Substitutions in a minibinder against an archaeal FeoA-like domain

The starting design is a 78-residue helical minibinder that rests its second and fourth helices against its target, the ferrous iron transporter FeoA-like domain-containing protein from a Micrarchaeota archaeon.

Target sequence: MAKVSLRALNERESGIVVKIDAEPQLRRHLTEMGFDPGSIITVINKGMAGLMVVQIKGCCRVAVSREMAGQIYVDKLEEEFRPGPCGHRRGRRGMGRRHRWW

Starting design: EDFFEILARALKDPDSMYAMITALNFIIHQLEKSKDKDKFVKVVKGIFRKLMKESDKAKEYAEFFKEFMSYLEELLKQ

Backbone model:
């Protein structure tokens, strides 16, 4: 499994927290915010100026800075691709661009 | 002490990015509890606008705050 920083994830991508590589006080704060090893994180919003908002497994939306996200390492989860019967591809992300939901 | 006064103080001269992020997370949490979310966001926007005029330190975070306000407004649509 490839470790990447949370900073490298884009919107709608998920990862499982592996470690926080930060000073002890900052590590404690990030852990209290919910970035425990083993937690599943999904990126909800990622701005150009450095704001990231993530959702921590079934719990809370949490804002972090780009700098803080760079100190959180995750195992990136890949989206599962499930072809339809007889080789027919039917993925929400690969097809159905006609949706106006976002 | 009132939440908005505490917020304005924390954002006027943040000791660190961590203190700022903590304040923003308090805003997210309080918004979810608010009975009048539109009014809550309006008050927060007023605080940011005032800080942009009065604090050189807050001006350093102007684009960051604009992104956060855009996120809050997106939440209101859900």
């Amino acid at each position: 499994m490839a470790k990447v920083s949370l900073r490298a994830l884009n919107e709608r991508e998920s990862g499982i927290v592996v470690k926080i590589d930060a000073e002890p006080q900052l590590r404690r704060h990030l852990t209290e915010m919910g970035f425990d090893p083993g937690s599943i994180i999904t990126v909800i919003n990622k701005g150009m100026a450095g704001l990231m908002v993530v959702q921590i497994k079934g719990c809370c939306r949490v804002a972090v800075s780009r700098e803080m996200a760079g100190q959180i390492y995750v195992d990136k989860l890949e989206e599962e691709f499930r072809p339809g019967p007889c080789g027919h591809r039917r993925g929400r992300r690969g097809m159905g661009r006609r949706h106006r939901w976002w | 002490e009132d939440f908005f006064e505490i917020l304005a103080r924390a954002l006027k001269d943040p000791d660190s990015m961590y203190a700022m992020i903590t304040a923003l997370n308090f805003i997210i949490h309080q918004l979810e509890k608010s009975k009048d979310k539109d009014k809550f966001v309006k008050v927060v926007k007023g605080i940011f606008r005032k800080l942009m005029k009065e604090s050189d330190k807050a001006k350093e975070y102007a684009e960051f705050f604009k992104e956060f306000m855009s996120y809050l407004e997106e939440l209101l649509k859900q």

On binder helix 2, M17, Y18 and I21 together cover target L26, V64, S65 and M68, while binder N25 hydrogen-bonds to the backbone of target A63. On helix 4, F64 and F68 meet target L51, and Y71 lies against target N45 and V53. Binder E67 hydrogen-bonds to the target's loop backbone at M48 and A49. All structures and outcomes here are computed predictions of the interface, not measurements. Substitutions always refer to the binder.

The first design carries I21->V/E63->D/E67->Y/Q78->W and ranks far worse than the start. No reliable binding arrangement is predicted. Binder E63 and Q78 have little or no contact to lose, whereas replacing E67 with a bulky ring may disrupt its hydrogen bonds to the target loop. The substitutions cannot be judged separately.

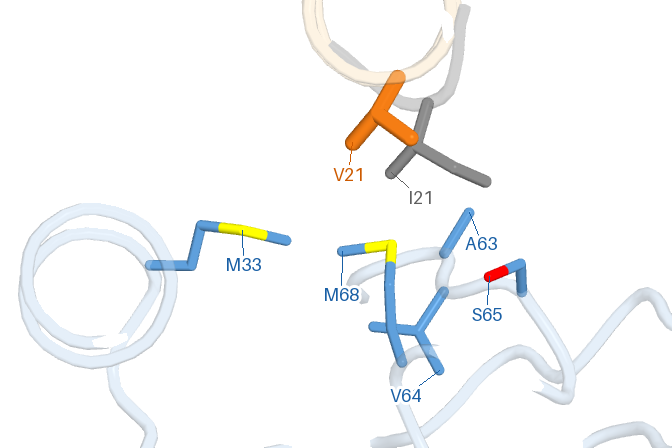
I21->V is overlaid on the earlier pose near target V64, S65 and M68, with the old side chain gray, the new one orange and target residues blue. Throughout, dashed lines are the polar contacts of just the one model drawn; the discussion ignores those that don't recur across predictions.

With Y18->F/N25->D/E67->H/F68->W, the modelled interaction gets much weaker, and the binder's placement is uncertain. Both N25 and E67, the binder's links to the target backbone, change together. Aspartate resembles asparagine in shape but lacks its hydrogen-bond donor, which may matter beside target A63.

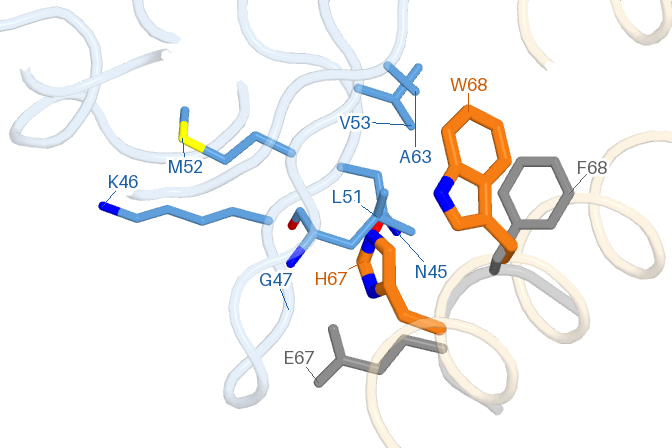
E67->H and F68->W are overlaid on the earlier pose near target G47, L51 and V53.

The combination I21->T/E67->Q/F68->N/Q78->R comes out far behind in the prediction. It yields no dependable pose. Polar groups replace the hydrophobic side chains facing target M68 and L51, and burying them there would plausibly be costly.

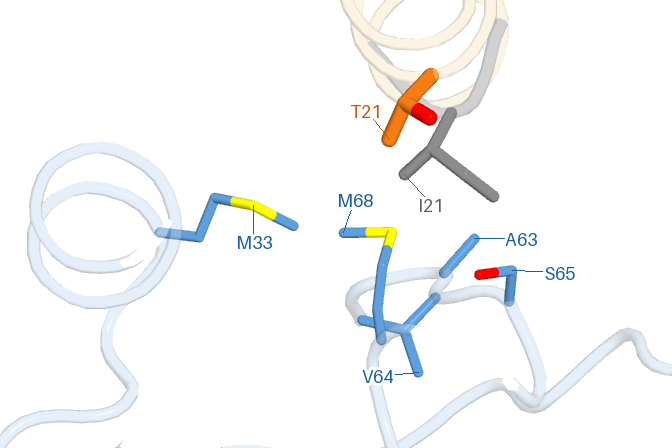
I21->T is overlaid on the earlier pose near target V64, S65 and M68.

Next, I28->Q/E63->L/E67->L/Y71->D is computed to be strongly unfavorable. The docking is unresolved. Leucine cannot reproduce the hydrogen bonds of binder E67, and aspartate puts a charge where a ring covered target V53, so either could contribute.

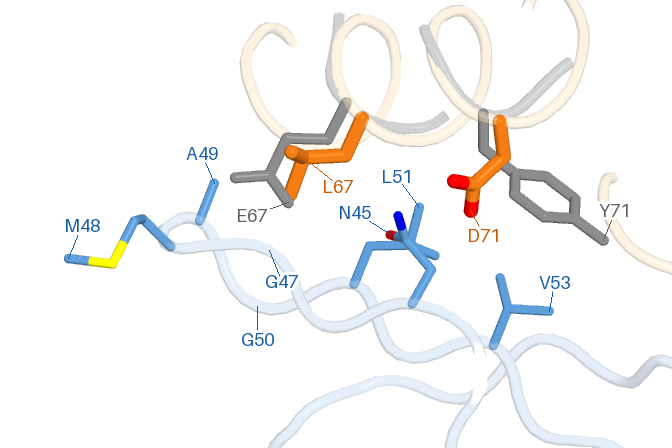
E67->L and Y71->D are overlaid on the earlier pose near target N45, M48, A49 and V53.

The design with L31->F/S34->A/K37->P/L75->M ranks better than the start. Binder positions 31, 34 and 37 make no consistent target contact before or after, and M75 only grazes target R61, as leucine did. A hydrogen bond appears between binder Y71 and target R61. The benefit may be indirect, since the substituted residues' own contacts do not explain it. All four substitutions are carried forward in the best design so far.

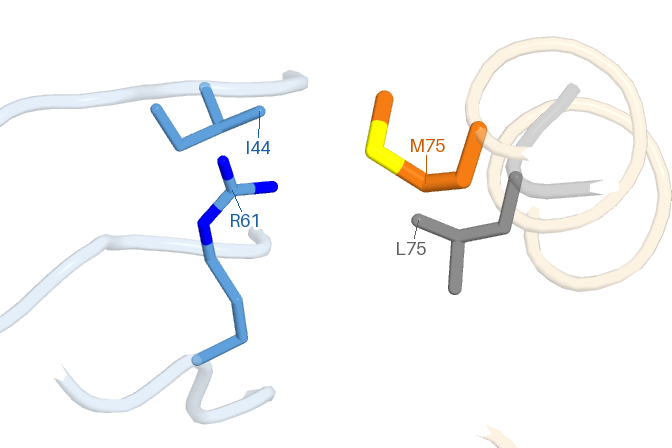
L75->M is shown with target I44 and R61.

Adding N25->A/F68->W/Y71->F is expected to reduce affinity sharply. The model finds no convincing placement. Alanine cannot hydrogen-bond to target A63 through its side chain, tryptophan may crowd target L51, and phenylalanine lacks the hydroxyl that reached target R61. Their shares of the loss are unknown.

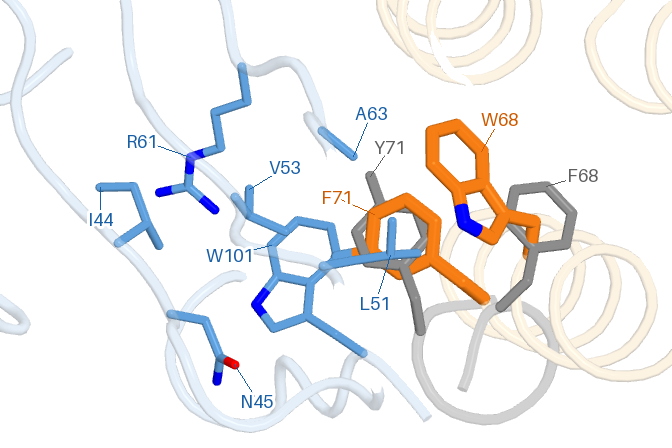
Y71->F and F68->W are shown with target N45, L51, V53 and R61.

For N25->Y/E63->T/F64->N/E67->K, the prediction is far worse than for the best design so far. No pose can be trusted. Tyrosine is probably too large for the position beside target V62 and A63. Meanwhile, the target loop loses a hydrophobic neighbor in binder F64 and faces a reversed charge at binder position 67.

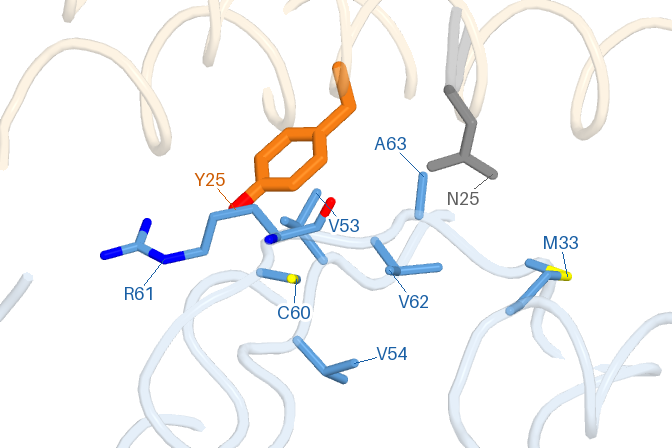
N25->Y is overlaid on the earlier pose near target R61, V62 and A63.

With I28->L/K33->R/F64->M, the modelled interaction gets stronger. Binder L28 keeps the contact with target R61, and R33 stays off the interface. Binder M64 touches target L51 but gives up the ring's contacts with A49 and G50. Binder L24 now reaches target L51, and binder Y71 reaches target M48. Flexible methionine may let the helices settle differently, though no substitution is isolated. Binder Y18 loses target L26, and binder E67 loses target G47 and its hydrogen bond to M48, while still bonding to A49. This becomes the best design so far.

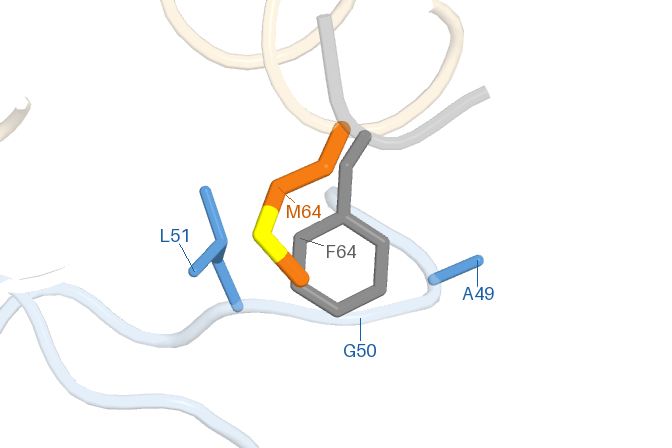
F64->M is shown with target A49, G50 and L51.

The set M17->Y/L24->V/L28->Y/E67->L ranks far worse. Its position on the target is undetermined. Large rings replace the side chains against target S65 and R61, valine may fall short of target L51, and leucine at binder position 67 cannot keep the hydrogen bond to target A49.

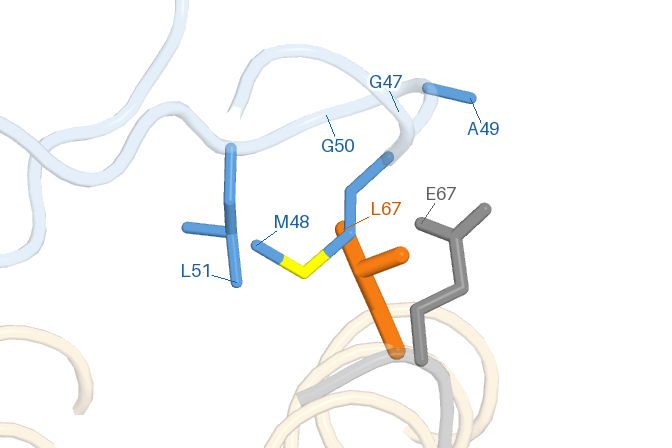
E67->L is overlaid on the earlier pose near target M48, A49 and G50.

A design carrying H29->D/E32->D/F68->L/Y71->M comes out behind in the prediction. The pose shifts. Binder D32 forms a salt bridge with target R61, which E32 only brushed, but binder D29 loses the histidine's hydrogen bond to that arginine's backbone. Binder L68 still meets target L51, while binder M71 keeps target N45 and V53 and trades M48 for L51. The salt bridge and a regained hydrogen bond from binder E67 to target M48 apparently do not offset the other changes, which remove two aromatic rings from helix 4.

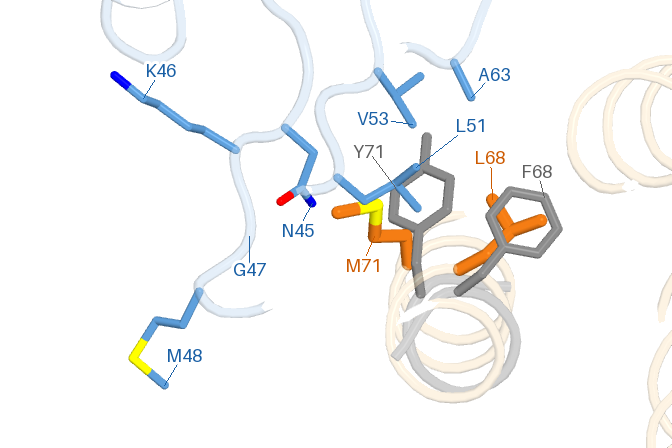
Y71->M and F68->L are shown with target N45, M48, L51 and V53.

The substitutions I21->L/M64->H/E67->L/Y71->Q are computed to be highly unfavorable. In a displaced pose, binder L21 keeps target M68 but exchanges V64 and S65 for M33. Binder H64 leaves target L51, and binder L67 stays against the loop without bonding to target A49. Binder Q71 gains hydrogen bonds to target N45 and the L51 backbone but no longer covers M48 or V53. New polar contacts seem a poor exchange for hydrophobic cover here.

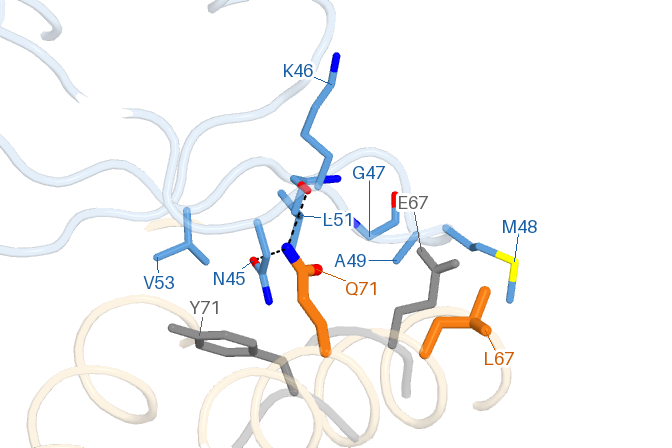
Y71->Q and E67->L are shown with target N45, M48, A49 and L51.

With M17->T/Y18->I/L28->E/E67->I, predicted affinity falls steeply. The model gives no settled arrangement. Shorter, branched side chains may not reach target S65, H29 and M68 as binder M17 and Y18 do, and isoleucine cannot bond to the target loop. Any attraction between binder E28 and target R61 does not rescue the design.

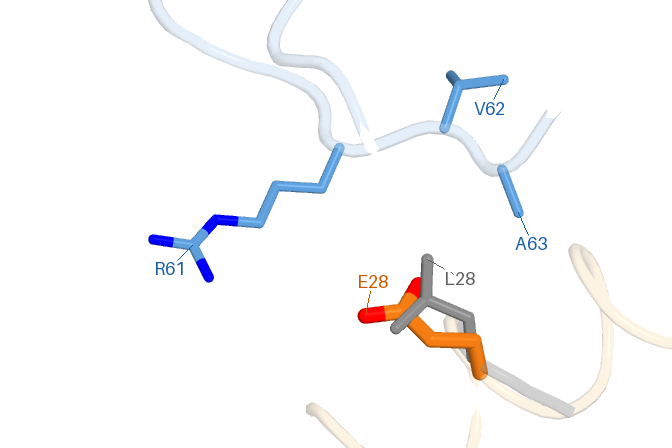
L28->E is overlaid on the earlier pose near target R61, V62 and A63.

The design with L28->V/M64->V/E67->F also ranks far worse. Its binding mode is unclear. The valines have less reach toward target R61 and L51 and are less favorable in helices, while phenylalanine replaces the hydrogen bond to target A49 with bulk. Any of these could matter.

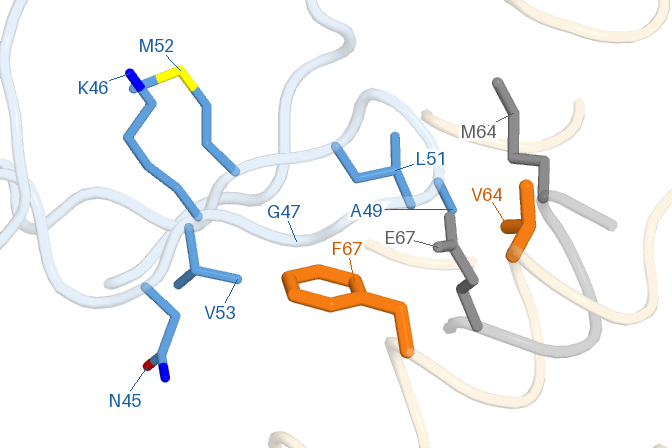
E67->F and M64->V are overlaid on the earlier pose near target G47, A49 and L51.

For N25->R/L28->E/F68->Y/Y71->H, the modelled interaction is much weaker. No credible pose emerges. Long, charged arginine probably fits poorly where binder N25 bonds to target A63, and the other substitutions add polarity against target R61, L51 and V53.

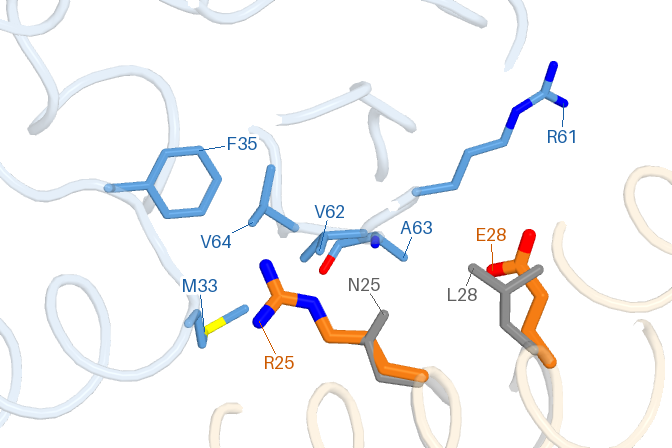
N25->R and L28->E are overlaid on the earlier pose near target R61, V62 and A63.

The combination I21->V/A58->L/E67->S/Y71->F comes out ahead in the prediction. Binder S67 keeps the hydrogen bond to target A49 and the contact with M48, suggesting that a small polar group can serve without glutamate's charge. Binder F71 retains the tyrosine's contacts and adds target I44. Binder V21 keeps target S65 and M68 but loses V64, and binder L58 has no consistent contact. Elsewhere, binder Y18 gains a hydrogen bond to target H29, binder L28 reaches target V62, and binder M64 reaches target G50. Both I21->V and Y71->F appeared in much poorer designs, so their value depends on the rest of the sequence or is masked by it. All four substitutions enter the best design so far.

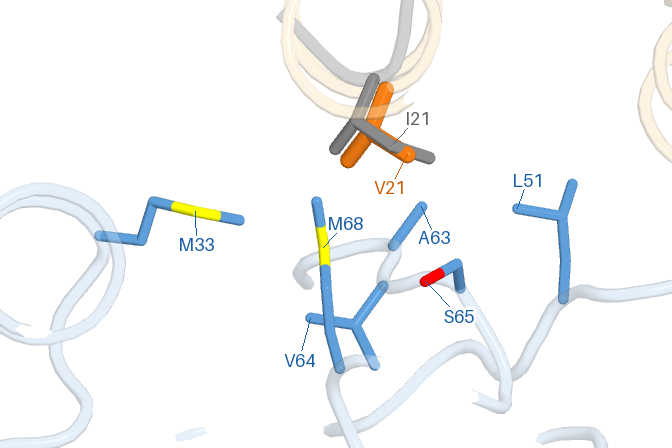
I21->V is shown with target V64, S65 and M68.

Introducing Y18->E/E32->L/M64->I is expected to reduce affinity greatly. The binder moves on the target. Binder E18 still touches target H29 and M68 but loses the hydrogen bond to H29, and binder L32 gives up the salt bridge that E32 now makes with target R61. Binder I64 keeps target L51 but not G50, while binder F68 and F71 lose target M48 and I44, respectively. Losing polar links along helix 2 may loosen the whole interface.

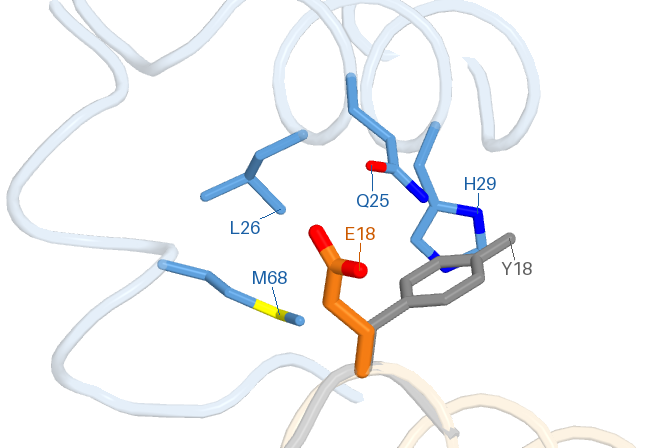
Y18->E is shown near target L26, H29 and M68, with the old binder overlaid on the new pose.

The best design overall is the one completed by I21->V/A58->L/E67->S/Y71->F, which also retains L31->F/S34->A/K37->P/L75->M and I28->L/K33->R/F64->M. It ranks far better than the start, and its interface is predicted with confidence.

Final design: EDFFEILARALKDPDSMYAMVTALNFILHQFERAKDPDKFVKVVKGIFRKLMKESDKLKEYAEMFKSFMSFLEEMLKQ

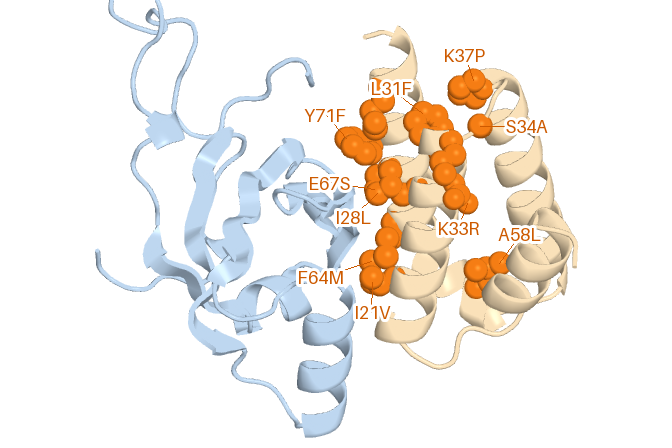
The final complex is shown with the target pale blue, the binder pale orange and side chains that differ from the start as orange spheres.

The predictions favor hydrophobic cover of the target's strands and loop, flanked by hydrogen bonds to its backbone. Binder L24, M64 and F68 surround target L51, and an aromatic ring at binder position 71 spans target I44, N45, M48 and V53. Binder Y18 and a compact hydrophobic residue at position 21 cover target M68, with the tyrosine also bonding to target H29 and binder M17 resting on target S65. Target R61 is met by nonpolar L28 and M75 and acidic E32 from the binder. For the backbone links, the predictions favor asparagine at binder position 25, facing target A63, and serine or glutamate at position 67, facing target A49.

They disfavor designs that replace N25, put bulky, hydrophobic or positive side chains at binder position 67, or introduce polar residues at binder positions 21, 28, 64, 68 or 71 in place of hydrophobic or tyrosine side chains. Because every design changes several residues at once, these preferences are inferences from combinations.